# Redesigning a minibinder for the ribonuclease P protein

The target was the ribonuclease P protein component from the Terrabacteria group: MKKQYRVKKSEEIEKIIKEKNYKSNPYLTLYKRNNTETGHFRYAISVGKKIGNAVERNRIKRLITAVIDNLSIDLDSSTDVFIIARVQIKELSYDELKKQLEYLFRKQKLIKGEKNG

The starting design was a 90-residue minibinder: SELERLLELLEYDAEGDAEAQATIMRLIMKIRRKAEEEEDEDERRRRRRNADAAFDYFFNVGDDDDDDDTFTTEEMRRFGRLAYYYFYYQ

Predicted starting complex, target first:
Amino acid sequence: MKKQYRVKKSEEIEKIIKEKNYKSNPYLTLYKRNNTETGHFRYAISVGKKIGNAVERNRIKRLITAVIDNLSIDLDSSTDVFIIARVQIKELSYDELKKQLEYLFRKQKLIKGEKNG
Amino acid sequence: SELERLLELLEYDAEGDAEAQATIMRLIMKIRRKAEEEEDEDERRRRRRNADAAFDYFFNVGDDDDDDDTFTTEEMRRFGRLAYYYFYYQ
């Protein structure tokens, strides 16, 4: 994916949350909404102000973005996703965050060609 | 009351609790939609800005943060009091 497709408008993020289709672990909550209009995967990352200072929040956003870029070819192109960081995410390295986020992507059936049984 | 519940949620660190986050989003968007019903243009803009500020505080979905400060509990309470005023005094 040559370009990040970020969802930023509150109205669009509200639509994703209202689907109530989410999975959580101690570090992240991942919402999913089907969207066939864009022809590509879109995502939003929430790192609320309560999570930490600007340095910590930027680190978390950059780590999550890097994981998504690493997965981008394999992601379902008809989906909007909203990723919400939980405070414990600060404890994670890149490799640990990657494992946690990939696990949720699989639980939400976002990886092309994979079936979670 | 709903507003007392919002104020509790603003102080409660839900740690990404999906139910708390959905409630916060619902209340923010309710405030935003009710702002469009305000006949006074200056008050309509003010109420819309307050909802947008609450959205930015709780979710912070922009690409980059542009400062190094940390939002304090007092700033959170101020946002909660603004939401309380909006619902209580309309």

The site on the target combined a hydrophobic patch (Ile13, Ile17, Phe82 and Ile84) with accessible backbone from Ser46 to Lys49. Around these lay Tyr22, the acidic Glu11 and Glu14, and many basic residues, including Lys8, Arg57 and Lys61.

All structures and binding changes here were computed, not measured. Each trial made substitutions in the best binder so far, called the parent sequence, which stayed the same unless a variant improved on it.

## Trial 1: Asp13 to Gln, Glu15 to Gly, Met29 to Arg, Asp65 to His

The binder's Met29 rested on target Ser10, Glu11 and Glu14, and its Asp65 formed a salt bridge with target Arg57. The other two positions only grazed the site.

Together, the substitutions were predicted to be very harmful, and no reliable bound structure emerged. Losing the methionine's packing or the aspartate's charge could have been responsible.

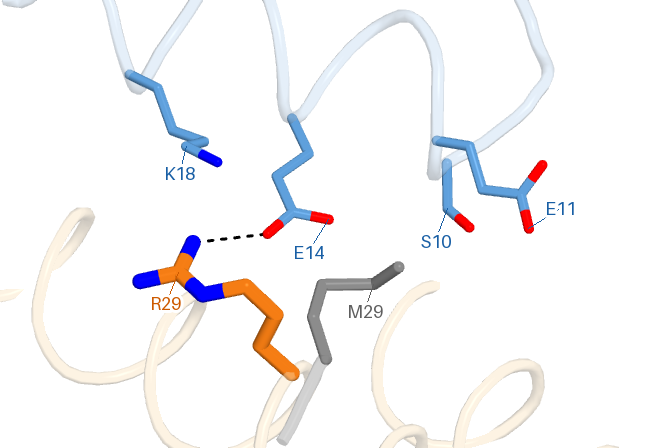
Met29 to Arg, with the old side chain in gray, the new one in orange, and target Ser10, Glu11, Glu14 and Lys18 in blue. In every panel, a dashed line is a polar contact in that particular model; the description keeps to bonds found in a majority of the models.

## Trial 2: Asn60 to Ile

In a binder loop, Asn60 hydrogen-bonded to the backbone of target Val47 and lay against target Gly48 and Lys49.

This substitution alone was expected to reduce affinity sharply. The binder could no longer be placed with confidence, probably because isoleucine lacks the amide that made the hydrogen bond.

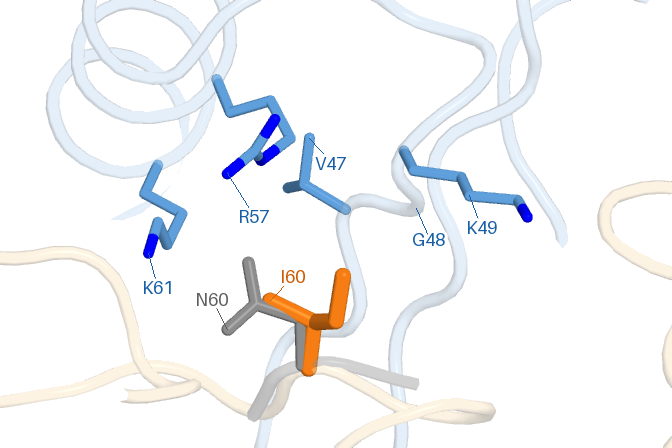
Asn60 to Ile beside target Val47, Gly48, Lys49, Arg57 and Lys61.

## Trial 3: Phe71 to Gly

Farther along that loop, Phe71 just brushed target Lys49.

Removing the ring was predicted to be harmless but no improvement, so it was not carried forward. Glycine made no lasting contact, and the ring had apparently contributed little.

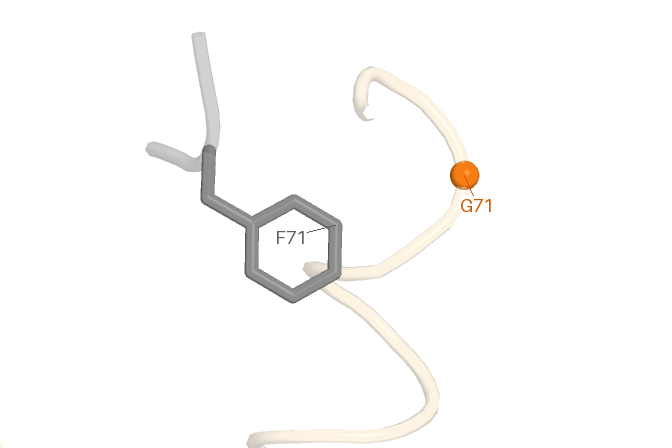
Phe71 to Gly, with the old binder laid onto the new pose and no target residue near enough to draw.

## Trial 4: Leu10 to Tyr, Phe58 to Ala, Asp64 to Asn, Asp65 to His

The binder's Asp65 paired with target Arg57. Its Leu10, Phe58 and Asp64 lightly touched target Lys50, Ser46 and Lys61, respectively.

A large reduction in affinity was expected, and the binding geometry was uncertain. Removing two negative charges beside a basic surface was a plausible cause, though it was not isolated.

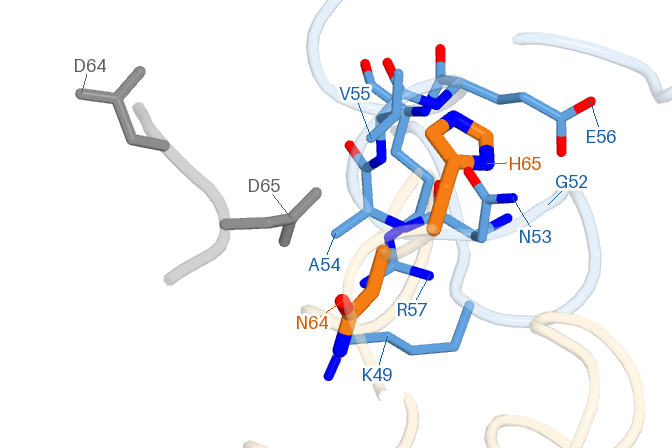
Asp64 to Asn and Asp65 to His, laid onto the earlier design's pose near target Lys49, Ala54 and Arg57.

## Trial 5: Ala18 to Pro

Early in the binder's second helix, Ala18 sat against target Tyr22, and its backbone hydrogen-bonded to target Tyr31.

Proline was predicted to be helpful and entered the parent sequence. It kept the Tyr22 contact but lost the Tyr31 bond, while the backbone of binder Asp63 gained a bond to target Lys61. Proline often suits the start of a helix, and may have steadied this one against the aromatic ring.

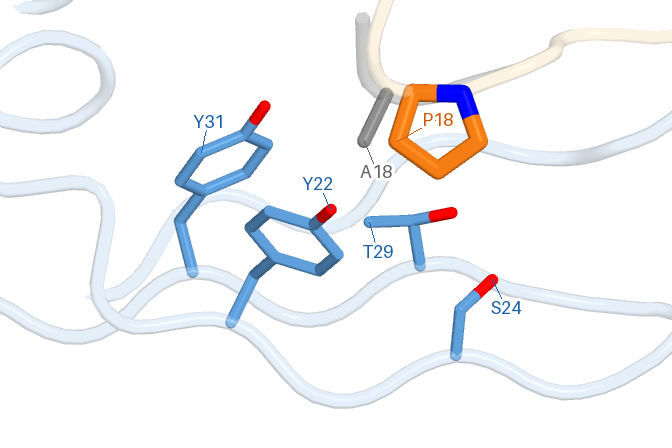
Ala18 to Pro with target Tyr22, Ser24, Thr29 and Tyr31.

## Trial 6: Gln21 to Glu, Phe58 to Leu

Binder Gln21 leaned on target Ile84, while binder Phe58 skimmed target Ser46 and Gly48.

The pair was predicted to be strongly harmful, leaving no trustworthy complex to inspect. A charge beside hydrophobic Ile84 may have been costly, as may the loss of the aromatic ring.

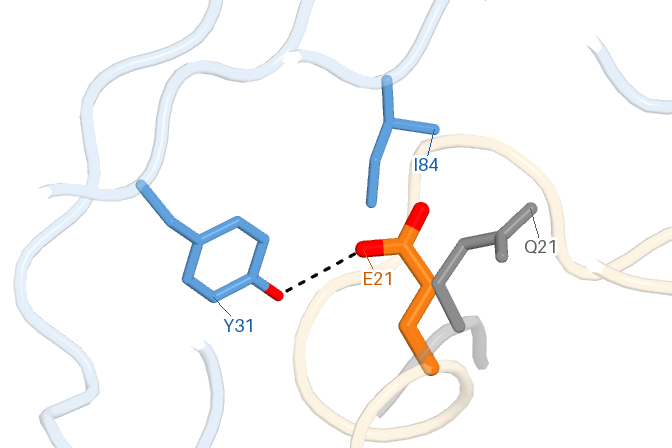
Gln21 to Glu near target Tyr31 and Ile84.

## Trial 7: Gln21 to Leu, Arg48 to Leu, Phe58 to Tyr, Thr70 to Glu

Binder Gln21 again began against target Ile84, with binder Phe58 at the fringe of the site. The binder's Arg48 and Thr70 had no stable contacts.

This set was expected to enhance affinity, and all four substitutions were kept. Leucine retained the Ile84 contact, perhaps as a better hydrophobic match, and tyrosine remained peripheral. Binder Asp65 gained a salt bridge to target Lys49, while binder Val61 traded target Phe82 for Lys8. No single substitution could be credited.

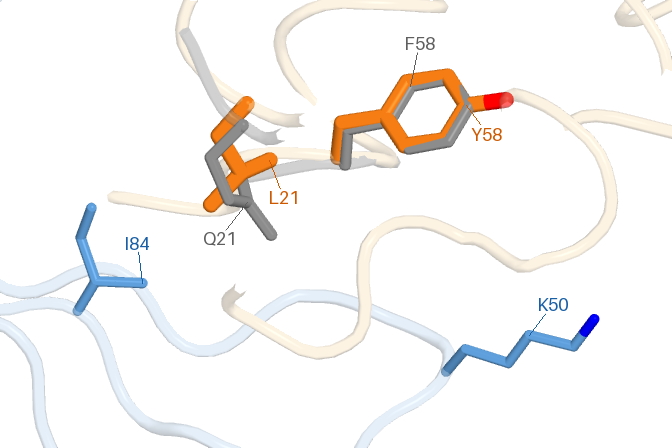
Gln21 to Leu and Phe58 to Tyr with target Lys50 and Ile84.

## Trial 8: Leu21 to Gln, Met25 to Phe, Phe55 to Tyr, Gly62 to Asp

Leu21 touched target Ile84, Met25 covered target Ile13, Glu14 and Ile17, and Phe55 met target Ser10 and Ile13. The Gly62 backbone bonded to target Lys61.

The combination was predicted to be harmful. The new Phe25 reached more of the target, but Tyr55 lost Ile13, Asp62 lost the backbone bond, and binder Arg32 parted from target Glu11. Extra bulk may have disturbed the surrounding fit.

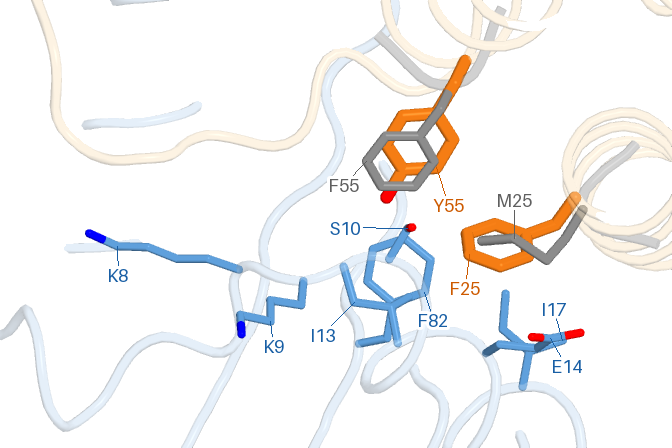
Met25 to Phe and Phe55 to Tyr among target Ser10, Ile13, Glu14, Ile17 and Phe82.

## Trial 9: Glu19 to Arg, Ala22 to Leu

On the binder's second helix, Glu19 grazed target Tyr22, and Ala22 had faint contact with target Ile17 and Tyr31.

These substitutions were expected to reduce affinity. Arginine found no steady partner. Leucine settled on target Ile17 while binder Phe59 lost its hold there, suggesting that one contact had displaced another.

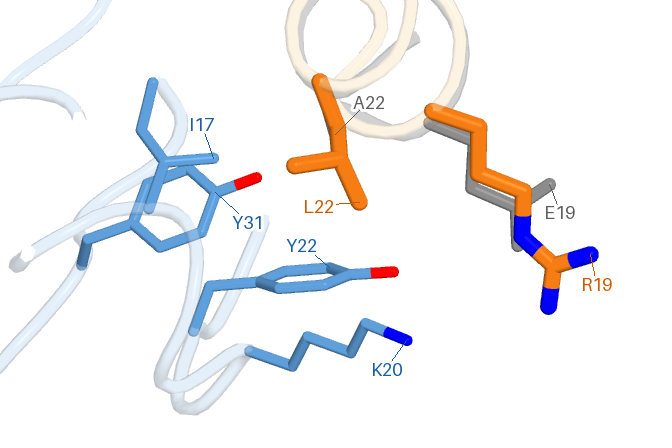
Ala22 to Leu and Glu19 to Arg near target Ile17, Lys20, Tyr22 and Tyr31.

## Trial 10: Asp17 to Glu, Ala22 to Val

Binder Asp17 scarcely reached target Arg86, and binder Ala22 lay just within reach of target Ile17 and Tyr31.

The predicted effect was harmful, even though glutamate formed a salt bridge with Arg86. Valine met target Ile17, and binder Phe59 again lost that contact. Even a modest enlargement at position 22 may have crowded the patch.

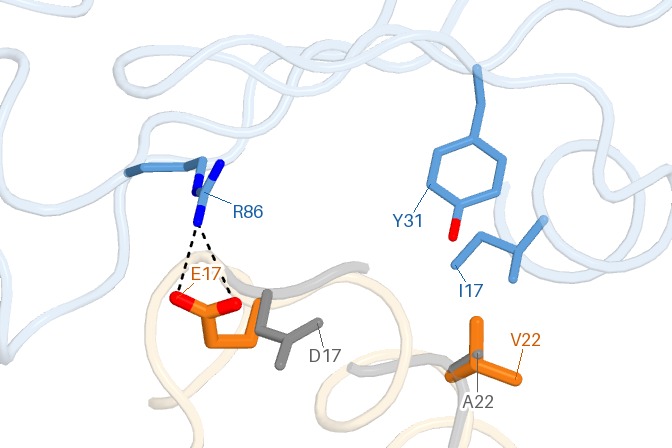
Ala22 to Val and Asp17 to Glu with target Ile17, Tyr31 and Arg86.

## Trial 11: Met25 to Gln, Phe55 to Trp, Tyr58 to Ala, Val61 to Leu

The binder's Met25, Phe55 and Val61 converged on target Ile13, while its Tyr58 brushed target Ser46 and Gly48.

The set was expected to reduce affinity greatly, and gave no dependable binding arrangement. Making one side chain polar while enlarging two others plausibly spoiled the hydrophobic cluster.

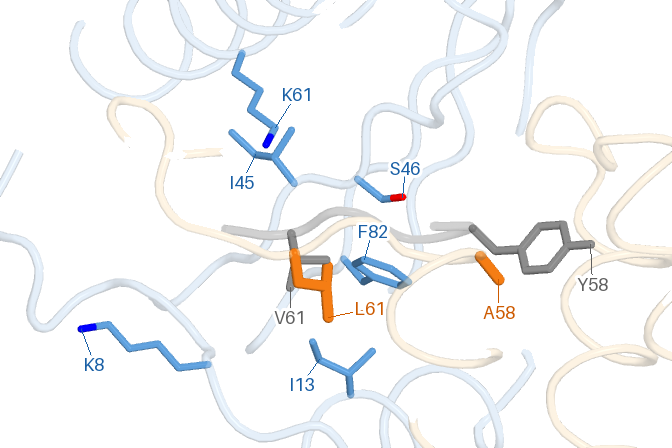
Val61 to Leu and Tyr58 to Ala near target Lys8, Ile13, Ser46 and Phe82.

## Trial 12: Pro18 to Val, Glu19 to Trp, Phe59 to Met, Asp68 to Ser

Phe59 nestled against target Ile17 and Phe82, and Pro18 against target Tyr22 and Thr29. Glu19 and Asp68 made only glancing contacts.

This variant was predicted to be harmful. Valine preserved proline's contacts, but methionine lost both hydrophobic partners and a backbone bond to target Val47. A flexible chain was probably a poor replacement for the ring, although the other substitutions may have contributed.

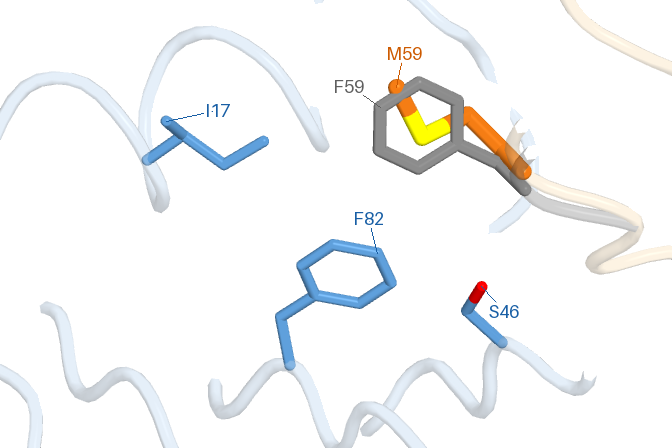
Phe59 to Met beside target Ile17, Ser46 and Phe82.

## Trial 13: Glu8 to Arg, Leu27 to Met

Neither Glu8, in the binder's first helix, nor Leu27, in its second, consistently touched the target.

The pair was expected to enhance affinity and joined the parent sequence. The new residues made no steady contacts either, so the interface did not explain the gain.

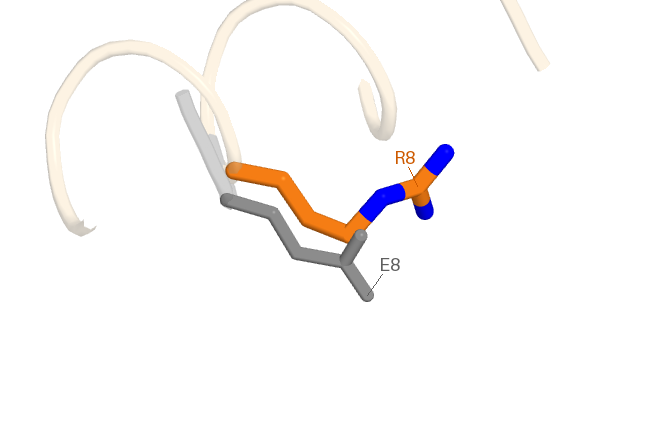
Glu8 to Arg, with no target residue close enough to draw.

## Trial 14: Glu15 to Gly, Met25 to Tyr

The loop residue Glu15 skimmed target Arg86 and Val87, while Met25 lay across target Ile13, Glu14 and Ile17.

Changing both was predicted to be very harmful. Glycine gained a backbone bond to Val87, but tyrosine lost Ile13, and binder Glu19 lost a hydrogen bond to target Tyr22. The rigid ring may have fitted poorly where methionine could bend.

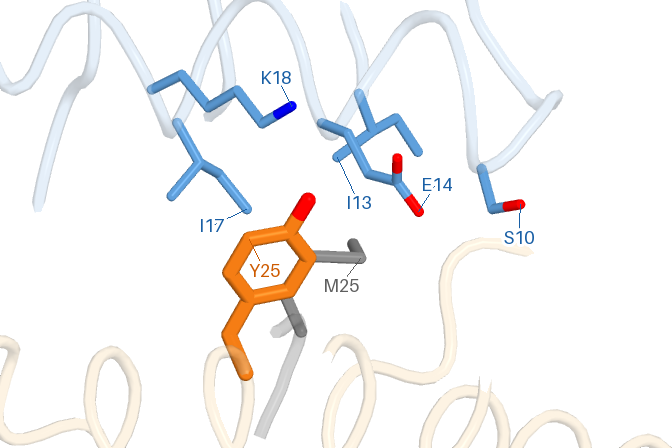
Met25 to Tyr with target Ser10, Ile13, Glu14, Ile17 and Lys18.

## Trial 15: Glu15 to Asp, Asp17 to Ser, Phe55 to Tyr, Gly62 to Asp

Glu15 hovered by target Arg86, and Asp17 had no regular partner. Phe55 rested on target Ser10 and Ile13, and the Gly62 backbone bonded to target Lys61.

A steep reduction in affinity was expected. The new Asp15 paired with Arg86 and Asp62 kept the backbone bond, but Tyr55 lost Ile13 and binder Arg32 lost target Glu11. Both losses echoed trial 8, hinting that a shared substitution, at position 55 or 62, disturbed the fit.

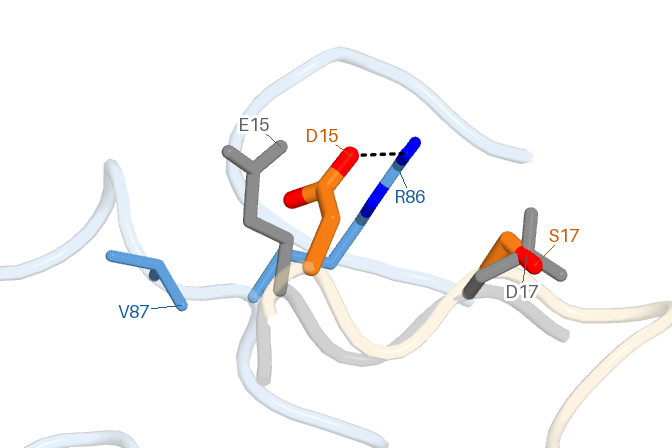
Glu15 to Asp and Asp17 to Ser near target Arg86 and Val87.

## Trial 16: Met25 to Tyr, Glu75 to His

Met25 spanned target Ile13, Glu14 and Ile17, whereas Glu75, in the binder's fourth helix, made no lasting contact.

This pairing was predicted to be severely harmful. Tyrosine sat on target Ile17 and Lys18, and binder Met29 lost its packing against that same helix. With trial 14, this pointed to the tyrosine, though it was never tested alone.

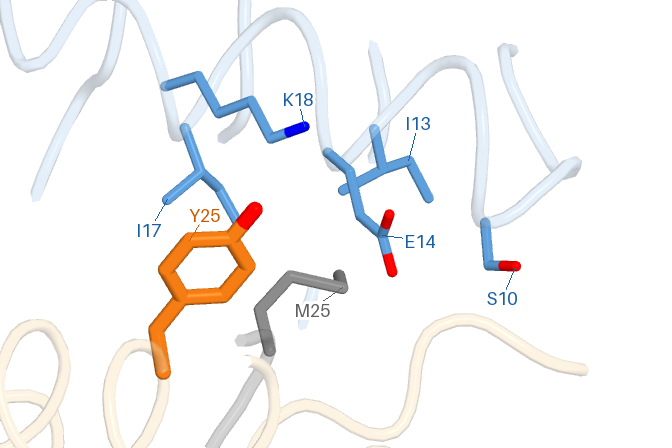
Met25 to Tyr beside target Ile13, Glu14, Ile17 and Lys18.

## Trial 17: Asp42 to Gly, Gly62 to Asn

Asp42, in the binder's third helix, had no steady target partner. Gly62 bonded through its backbone to target Lys61.

The two substitutions were expected to reduce affinity substantially. Asparagine kept the bond and nearby binder aspartates gained contacts, but binder Asn60 slipped off target Gly48. The loop may have needed glycine's flexibility, or the new glycine may have weakened its helix.

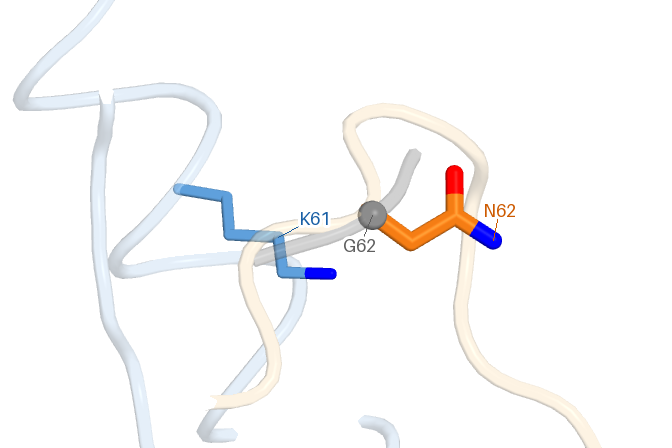
Gly62 to Asn with target Lys61.

## Trial 18: Phe59 to Pro

Besides pressing on target Ile17 and Phe82, binder Phe59 used its backbone to hydrogen-bond with target Ser46 and Val47.

Proline here was predicted to be highly harmful, and no convincing complex formed. It has neither an aromatic ring nor a backbone NH, so it probably undermined both kinds of contact.

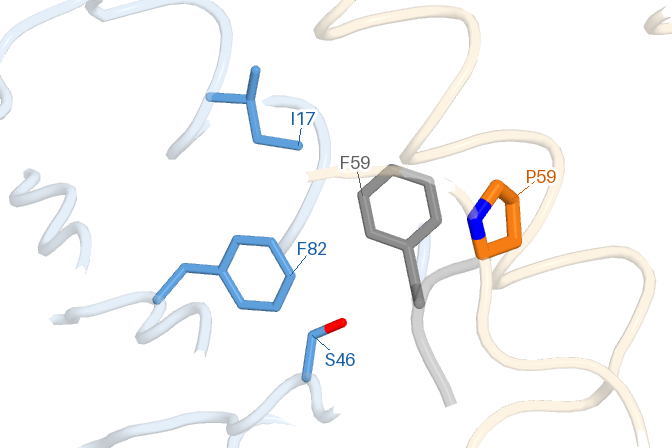
Phe59 to Pro near target Ile17, Ser46 and Phe82.

## Trial 19: Arg26 to Leu, Thr73 to Glu

Arg26 and Thr73, in the binder's second and fourth helices, had no persistent contact with the target.

Replacing them was expected to reduce affinity sharply. Leucine grazed target Glu14 and Lys18, and binder Phe59 lost target Ile17. These small shifts did not readily explain so large an effect.

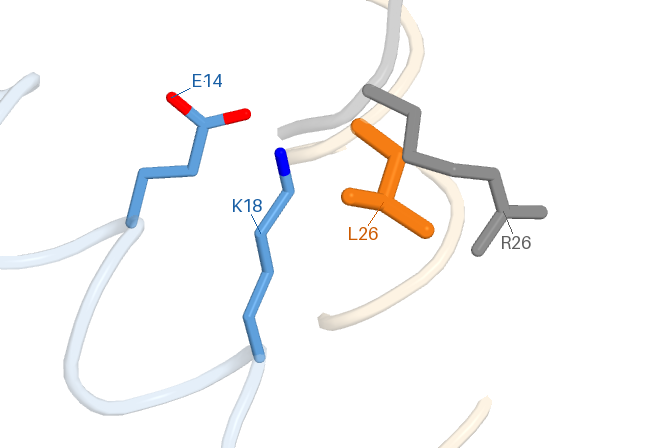
Arg26 to Leu with target Glu14 and Lys18.

## The final design

The best design came from trial 13: SELERLLRLLEYDAEGDPEALATIMRMIMKIRRKAEEEEDEDERRRRLRNADAAFDYYFNVGDDDDDDDEFTTEEMRRFGRLAYYYFYYQ

It carried Glu8 to Arg, Ala18 to Pro, Gln21 to Leu, Leu27 to Met, Arg48 to Leu, Phe58 to Tyr and Thr70 to Glu. Together these were expected to enhance affinity greatly over the start, and the interface was modelled with confidence.

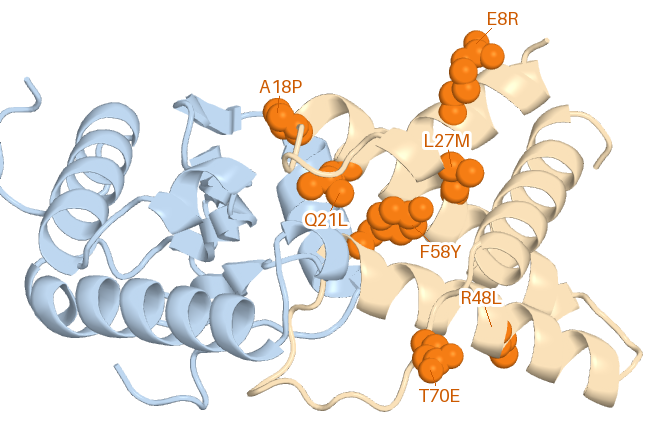
The final complex, with the target pale blue, the binder pale orange, and side chains that differ from the start as orange spheres.

## What this target wants from a binder

The predictions favored a closely fitted hydrophobic center: binder Met25, Phe55 and Val61 around target Ile13, binder Phe59 on target Ile17 and Phe82, and binder Leu21 on target Ile84. Nearby, they favored flexible Met29 along the target's Ser10 to Glu14 stretch, and Pro18 against target Tyr22. That proline was the only gain traced to a single substitution.

The favored polar contacts were hydrogen bonds from the binder's Asn60 side chain and its Tyr57 and Phe59 backbone to the target's Ser46 to Lys49 segment. Charges were complementary, with binder Asp63 and Asp65 facing target Lys8, Arg57 and Lys61, and binder Arg32 and Arg33 facing target Glu11 and Glu14.

The clearest binder substitutions to avoid were Asn60 to Ile and Phe59 to Pro. Less directly, combined substitutions argued against enlarging Ala22, replacing Met25, Phe55 or Gly62, or removing the charge of Asp65. Across these predictions, a new salt bridge at the rim generally failed to make up for lost packing at the center.